Researcher: The binder covers a largely helical surface on the small subunit of bacterial 3-isopropylmalate dehydratase, an enzyme of leucine biosynthesis.

The target sequence is: MTATPAVPSESTPISGRSWKLGHDIDTDQIIPSQYLVLGSLTQMATHCLETQRTDFAAQCQPGDIVVAGRNFGCGSSREQAPVVLKTLGVGAIVALGYARIFARNAINNALPVIVLPEAEDIPDGHRLSIVLAAGVLNDLDNGRTWKFEPITGLPGKILEAGGLINYLRAEQSA

The starting design, a 64-residue minibinder, is: DDDDDDDDDDEIEAILDFAEYLQRKLERMEKSGDESNAADVQIIWKLIDQAQDKLDKILERRAQ

The two are predicted to dock like this:
């Protein structure tokens, strides 16, 4: 009888289409507050980023990557913002920078957030491949490659576990 | 000796139990589709966020 080891998800490439946004995308622009009380996450997610990319919720595919500028996730702290992005299947966010609380909430909900100073160089609509453990982002359409600081330490462990609650429950069982 | 670690483990477990309860409660309220619960749903999301923030602070303290 063998125990099934945990499979680290960060060794698997994240691949998807880039969805390019601007600077200072706040939590209300990610998910407007009027929709926070809809009956399901699926219904709430149909309005994700609707003021920025009207086609985003309808066309986002699993693994797609949000590319943004500075200060992504600014404004009020809302755990719903990273959750609706993840519900649509967003594989990662790549941005110049993040509001600190948004980045923590994203990791706590197993949504990778990548800081890339060159994020503005990524074209909209290109297929990207991200290897989190290696800190490598590839643009599969033009062959460009960028390096970023891998998510390590406690945030990395939380991400590998599938979120903060999962991480802490696994720690209690060890 | 081991008293401080036991207190943190008990606190973490209590917060996890509460957060998981809130997540299940939120799922049921969202499935019901009763929009008269709008203020309660927003309060529950805020409580979940606060529970996770408290867990984060405990983990940061233990990592020092």
């Amino acid at each position: 009888m063998t125990a099934t080891p945990a499979v680290p998800s960060e060794s698997t490439p994240i691949s998807g289409r880039s969805w390019k946004l601007g600077h200072d995308i706040d939590t209300d622009q990610i998910i407007p507050s009027q929709y926070l009380v809809l009956g399901s996450l699926t219904q709430m997610a149909t309005h994700c980023l609707e003021t920025q990319r009207t086609d985003f919720a309808a066309q986002c595919q699993p693994g797609d990557i949000v590319v943004a500028g500075r200060n992504f996730g600014c404004g009020s702290s809302r755990e719903q913002a990273p959750v609706v992005l993840k519900t649509l299947g967003v594989g990662a966010i790549v941005a110049l920078g993040y509001a600190r609380i948004f980045a923590r909430n994203a990791i706590n909900n197993a949504l990778p957030v990548i800081v890339l100073p060159e994020a503005e160089d990524i074209p909209d609509g290109h297929r990207l491949s991200i290897v989190l453990a290696a800190g490598v982002l590839n643009d599969l359409d033009n062959g460009r490659t960028w390096k970023f600081e891998p998510i390590t330490g406690l945030p990395g462990k939380i991400l590998e576990a599938g979120g903060l609650i999962n991480y802490l429950r696994a720690e209690q069982s060890a | 000796d081991d008293d401080d670690d036991d207190d943190d483990d008990d606190e973490i477990e209590a917060i996890l139990d509460f957060a998981e309860y809130l997540q299940r409660k939120l799922e049921r309220m969202e499935k019901s589709g009763d929009e008269s619960n709008a203020a309660d749903v927003q309060i529950i999301w805020k409580l979940i966020d606060q529970a996770q923030d408290k867990l984060d602070k405990i983990l940061e303290r233990r990592a020092q």

How do they meet?

Modeller: Every structure and outcome here is computed, and nothing is measured. The binder's two helices lie across target L164, I165 and L168, which are hydrophobic, with charged E79, R104 and R169 nearby. Each mutant is compared with the incumbent, the best design so far.

Researcher: What does L16M do?

Modeller: The modelled interaction gets weaker. Binder L16, in the first helix, rests against target I165, L168 and R169. The mutant's placement is uncertain, but flexible methionine may fill that space less snugly than branched leucine.

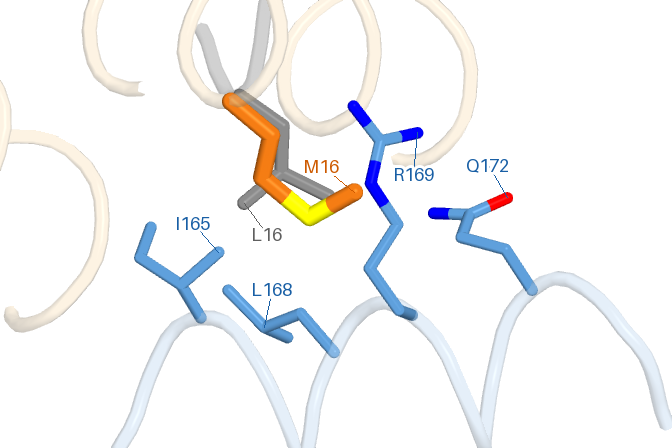
L16M beside target I165, L168, R169 and Q172, with the old side chain gray, the new one orange and target residues blue. Throughout, dashed lines are the polar contacts of just the one model drawn; a bond that most other predictions lack is treated as absent in the text.

Researcher: And L55R, in the second helix?

Modeller: It is predicted to be damaging. Binder L55 lies against target L164 and L168. No reliable pose emerges, though a charge presumably sits badly among leucines.

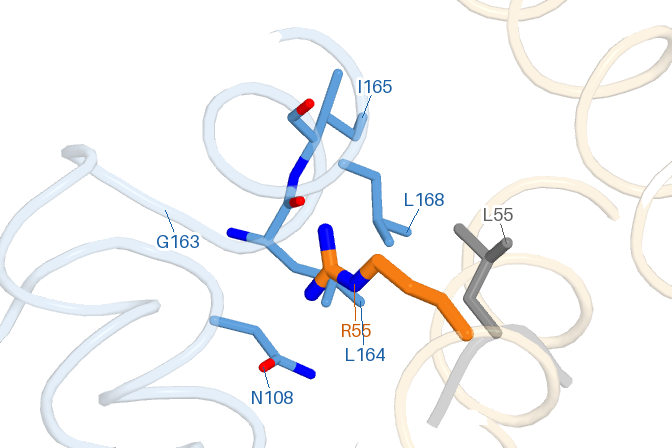
L55R laid onto the earlier design's pose, with target N108, L164, I165 and L168.

Researcher: What about L16W with K31N?

Modeller: Predicted affinity decreases, and the pose is unresolved. Binder K31 has no lasting contact to lose, whereas tryptophan may be too bulky for the leucine's place by target I165 and L168. This pair alone cannot separate the edits.

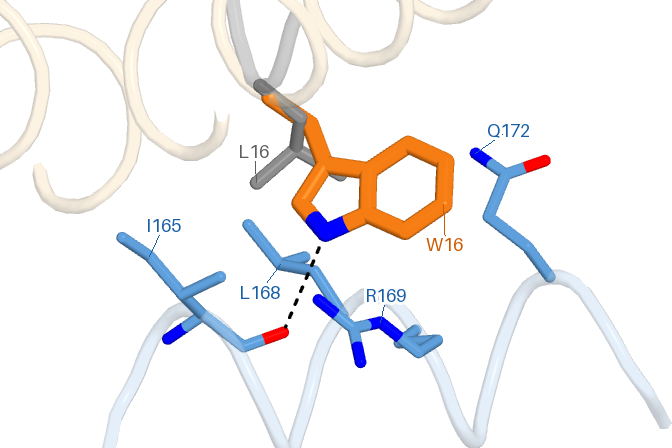
L16W with target I165, L168, R169 and Q172.

Researcher: Then K31N by itself?

Modeller: It is predicted to be tolerated, with no gain, although the pose is again uncertain. That points to L16W as the cause of the pair's decline. The starting design remains the incumbent.

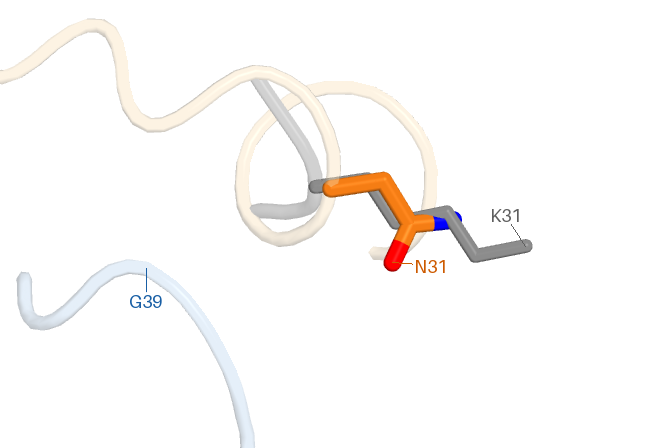
K31N laid onto the earlier design's pose, with target G39.

Researcher: How does E20M fare?

Modeller: The modelled interaction weakens. Binder E20 touches target I165 and R169 and forms a salt bridge with the arginine. The mutant has no dependable pose, but uncharged methionine cannot make that bridge, which is a likely cost.

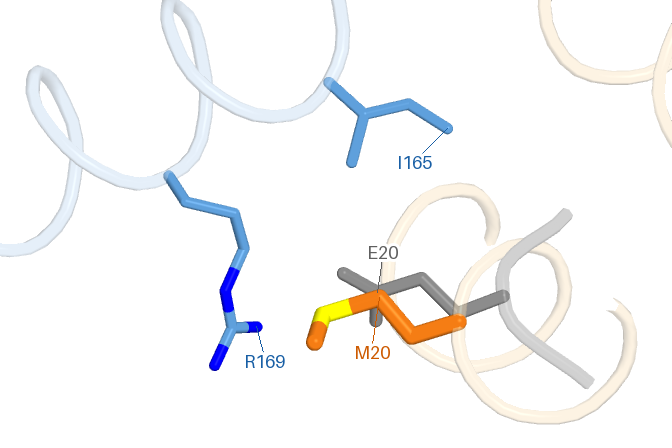
E20M with target I165 and R169.

Researcher: And its neighbour, A19L?

Modeller: Predicted affinity is about unchanged. Binder A19 only grazes target I165, and without a trustworthy pose there is no telling whether leucine reaches further.

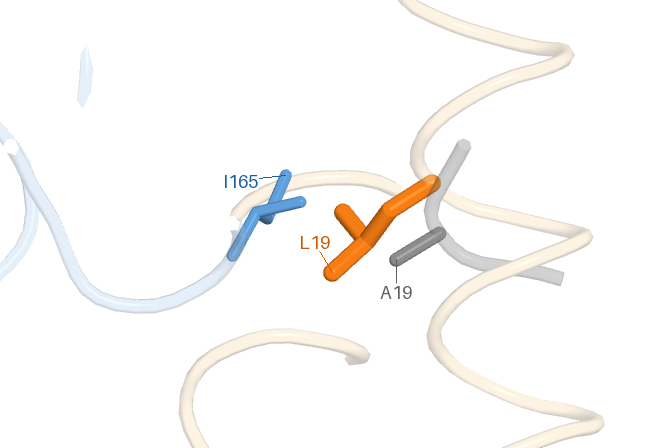
A19L with target I165.

Researcher: What happens with E35P and D56N?

Modeller: The modelled interaction gets much stronger, and this mutant becomes the incumbent. Binder position 35 stays clear of the target, though proline near the start of the second helix might steady the fold. Binder N56 keeps the aspartate's contact with target R104 and its hydrogen bond to N108, but gives up the salt bridge. Binder E60 also loses its bridge to R104, and binder Q42 leaves target V37. These contacts do not explain the gain, and neither edit can be credited alone.

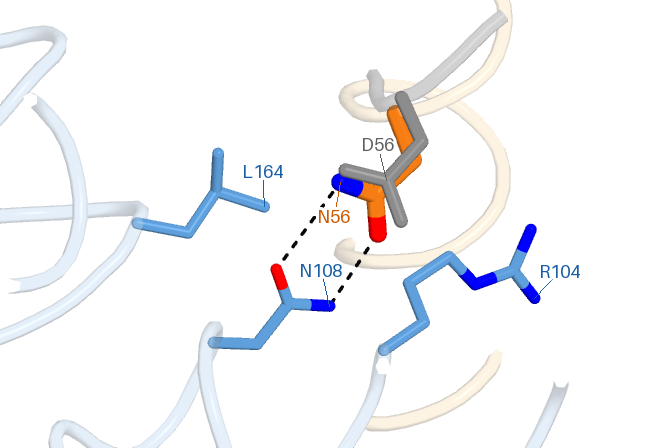
D56N with target R104, N108 and L164.

Researcher: On that background, E13D with L55R?

Modeller: Predicted affinity decreases sharply, with no convincing pose. In the incumbent, binder E13 bridges to target R169 and hydrogen-bonds to Q172, and shorter aspartate may fall short. L55R, already unfavorable alone, again offers a charge to target L164 and L168.

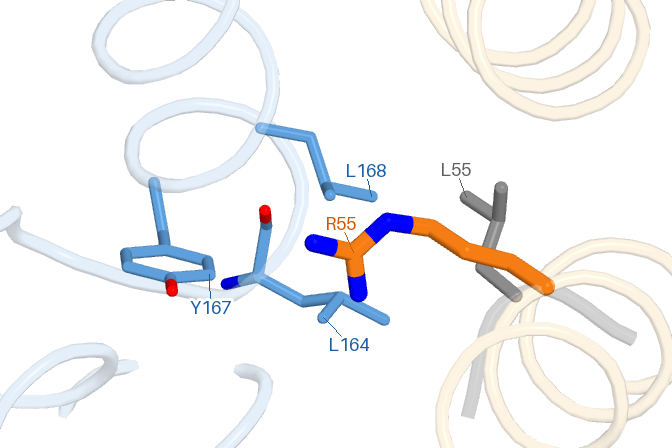
L55R laid onto the earlier design's pose, with target L164, Y167 and L168.

Researcher: What about Q42R, K46F and Q52L together?

Modeller: The trio is predicted to be advantageous, and all of it enters the incumbent. Binder Q52 hydrogen-bonds to target E79 and touches L164, while L52 trades that bond for hydrophobic contact with both L164 and I165. Binder R42 gives up the glutamine's hydrogen bonds to target Q80 and the L36 backbone, and lies along L36 and V37, near the similarly charged R78. Binder F46 makes no persistent contact. Elsewhere, binder D49 and N56 gain hydrogen bonds to target S77 and R104, respectively. Better hydrophobic cover is a plausible reason, but no edit is isolated.

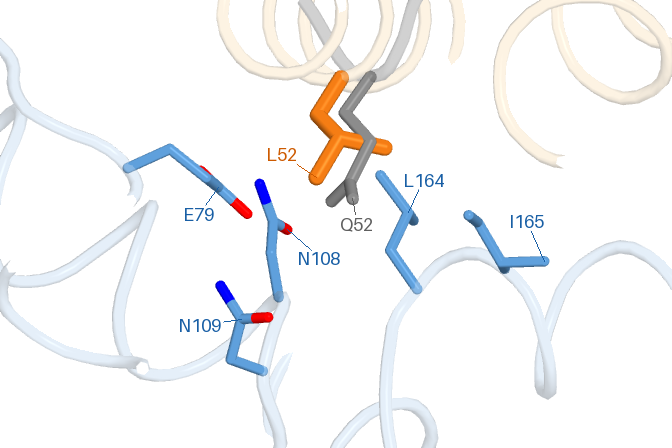
Q52L with target E79, N108, N109, L164 and I165.

Researcher: And Q23R with L52Q?

Modeller: The modelled interaction gets far weaker. Binder Q52 recovers its bond to target E79 but loses I165. Binder R23 now leans on I165, which the glutamine there only brushes, and binder E30 shifts from target G39 to L41 and T42. Losing the leucine may be the cost, though an arginine against I165 could also contribute.

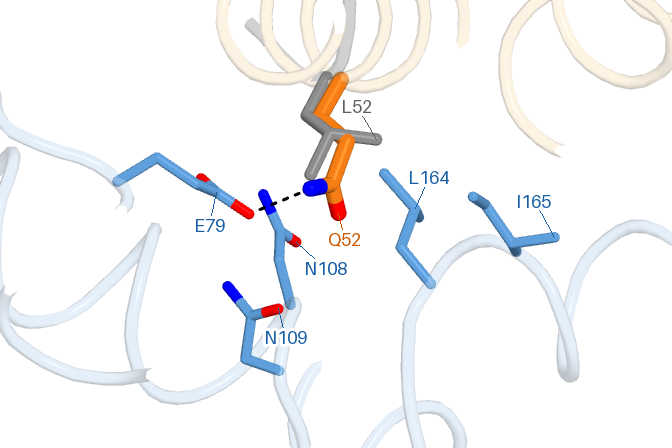
L52Q with target E79, N108, N109, L164 and I165.

Researcher: What do D49S and N56Q do?

Modeller: They are predicted to be damaging. Binder S49 removes a negative charge beside target E79 and hydrogen-bonds to it, but loses the bond to S77. Binder Q56 still touches target R104, yet lacks the asparagine's hydrogen bonds to R104 and N108. Its extra length may misplace the amide, although either edit could be responsible.

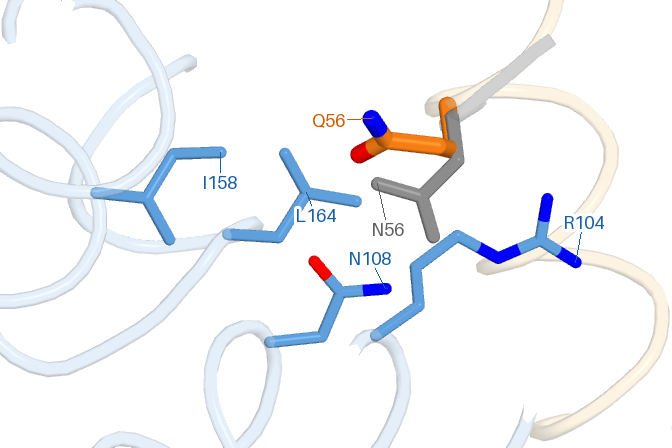
N56Q with target R104, N108, I158 and L164.

Researcher: How about L52Q with L59F?

Modeller: Predicted affinity falls steeply, and the mutant cannot be placed reliably. Binder L52 covers target L164 and I165, and binder L59 fits against target L154 and L168. A polar group at the former and a rigid ring at the latter could each disturb this hydrophobic patch.

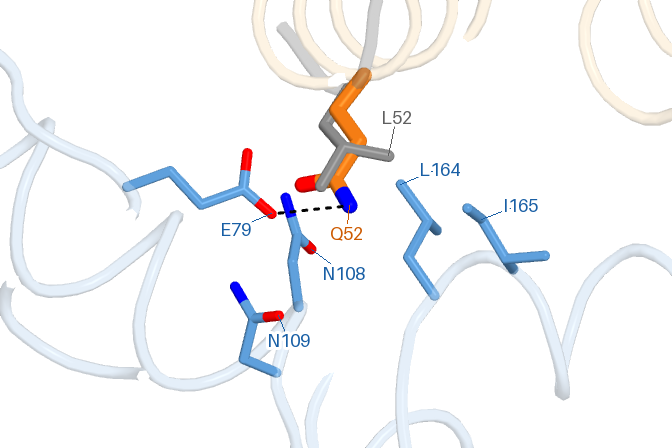
L52Q with target E79, N108, N109, L164 and I165.

Researcher: And E20Y alone?

Modeller: It is predicted to be severely damaging. Binder Y20 lies against target R169, but the salt bridge and the I165 contact are gone. Binder A19 settles onto I165 and binder E30 finds hydrogen bonds to target L41 and T42, without making up the loss. Taken with E20M, this suggests that the negative charge matters here.

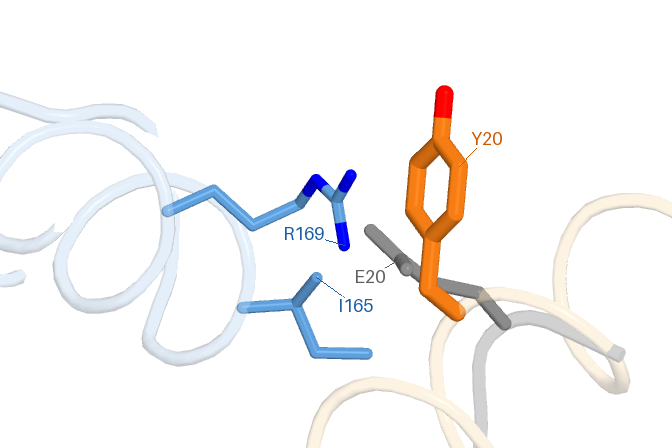
E20Y with target I165 and R169.

Researcher: What does L52M change?

Modeller: The modelled interaction holds about level, so leucine stays. Binder M52 keeps target L164 and I165 and also reaches N108. Either aliphatic side chain seems able to cover the patch.

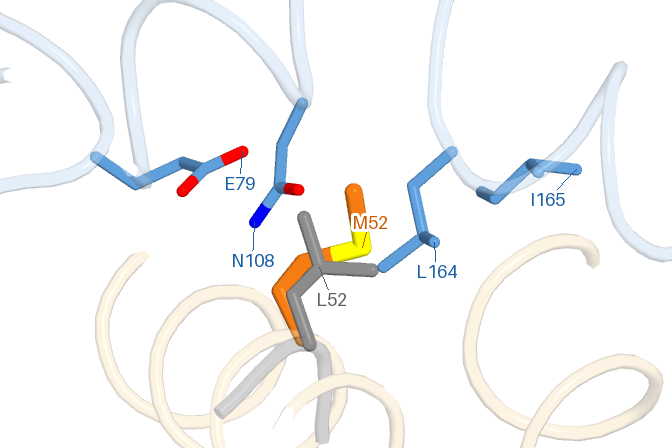
L52M with target E79, N108, L164 and I165.

Researcher: And A19W with L52F?

Modeller: Predicted affinity decreases. Binder W19 presses on target I165, while binder F52 touches E79, N108 and I165 but loses L164. Binder E20 also loses I165, and binder N56 its hydrogen bond to target R104. Binder D9 and I12 pick up target Q172. The rings may crowd the interface, but their effects cannot be separated.

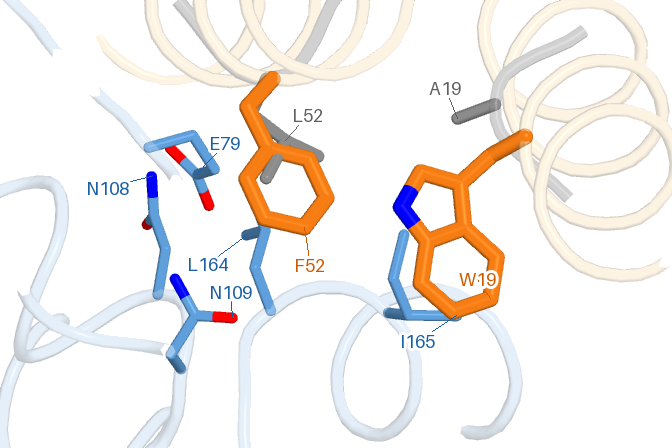
L52F and A19W with target E79, N108, N109, L164 and I165.

Researcher: How does R42H compare?

Modeller: The edit is predicted to be tolerated, and the incumbent stands. Binder H42 keeps target L36 and V37 and removes the positive charge near R78, while binder E30 slips off target G39. The repulsion from R78 appears to cost little.

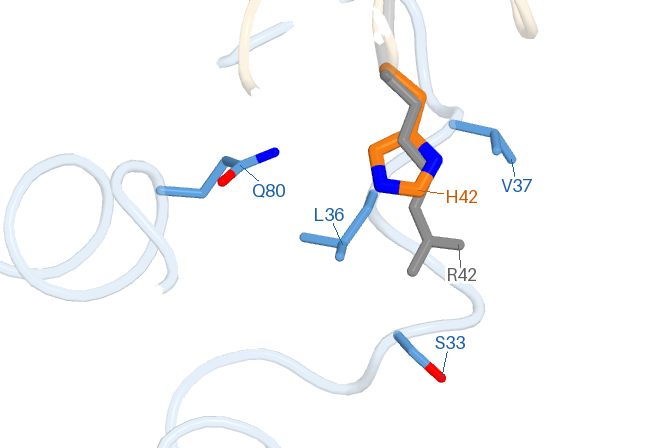
R42H with target S33, L36, V37 and Q80.

Researcher: What about K57D?

Modeller: The modelled interaction gets stronger, making this the incumbent. Binder K57 has no regular partner, whereas D57 forms a salt bridge with target R104. Binder E60 gains bridges to target R100 and R104, and binder D49 draws closer to target S77. Reversing the charge probably makes this stretch of helix a better match for the arginines.

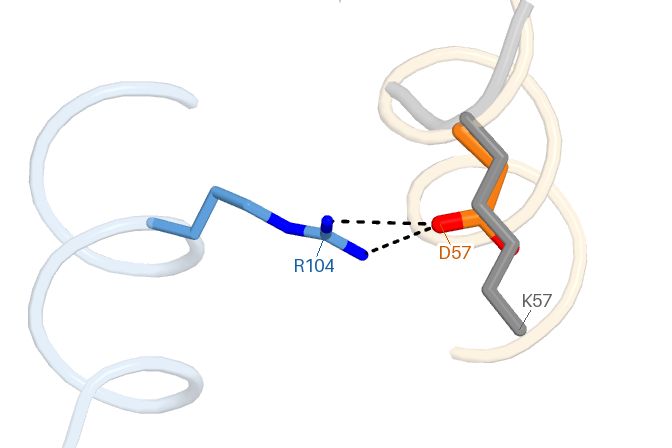
K57D with target R104.

Researcher: And D3E with A39I?

Modeller: Predicted affinity stays much the same, and neither edit is kept. Neither binder position holds a contact with the target before or after, which fits the lack of effect.

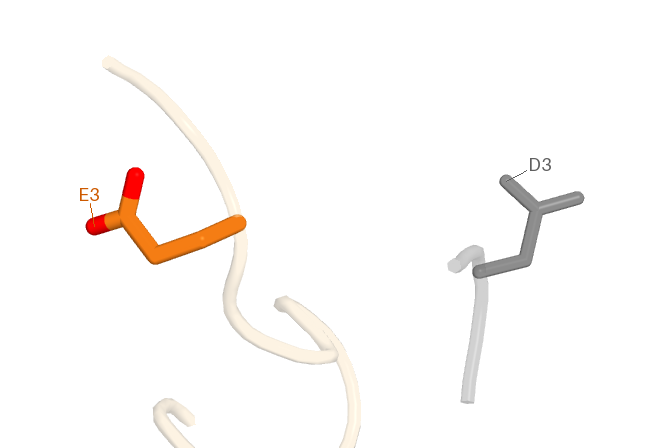
D3E, with the old binder laid onto the new pose and no target residue close enough to draw.

Researcher: What comes of D5K, E13G and E60Q?

Modeller: The combination is predicted to be highly damaging. Binder Q60 loses the salt bridges to target R100 and R104, while binder I48 leaves target E79 and binder D49 loosens against S77. Binder position 5 stays away from the target, and position 13 only skims target R169 and Q172 either way. The lost bridges are a likely cause, but glycine could also destabilize the first helix.

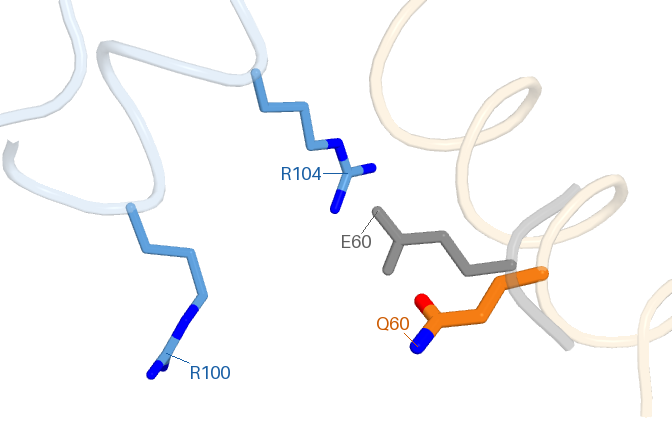
E60Q with target R100 and R104.

Researcher: Which design is best overall?

Modeller: The one carrying E35P, Q42R, K46F, Q52L, D56N and K57D. Its predicted affinity is far above that of the start, and its interface is modelled with confidence.

Its sequence is: DDDDDDDDDDEIEAILDFAEYLQRKLERMEKSGDPSNAADVRIIWFLIDQALDKLNDILERRAQ

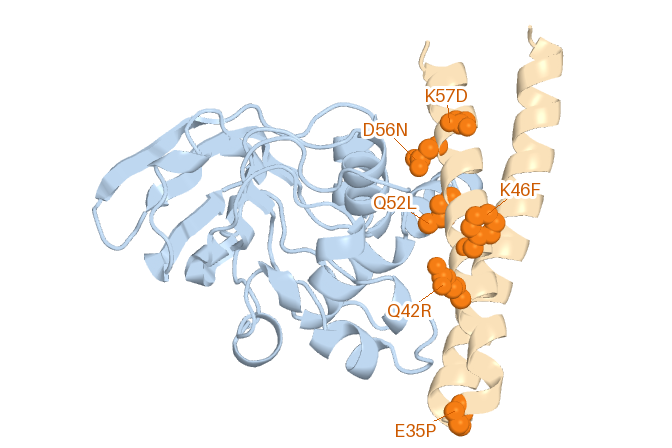
The final complex, with the target pale blue, the binder pale orange and side chains that differ from the start as orange spheres.

Researcher: So what does this target want from a binder?

Modeller: The predictions favor aliphatic side chains over target L154, L164, I165 and L168. That means leucine at binder positions 16, 55 and 59, and leucine or methionine at 52. Around that core they favor acids facing the target's arginines: binder D17 and E20 at R169, D53 and D57 at R104, and E60 at R100 and R104. Binder N56 supplies a hydrogen bond to target N108. Binder W45 covers target E79, Q80 and V83, and binder D49 bonds to target S77, although W45, D17 and D53 are never varied. Binder position 42 accepts arginine or histidine against target L36 and V37.

The predictions argue against arginine at binder position 55, methionine or tryptophan at 16, and losing the acid at 20. With less certainty, since these edits come in combinations, they also disfavor glutamine at 52, 56 or 60 and aromatic rings at 52 or 59.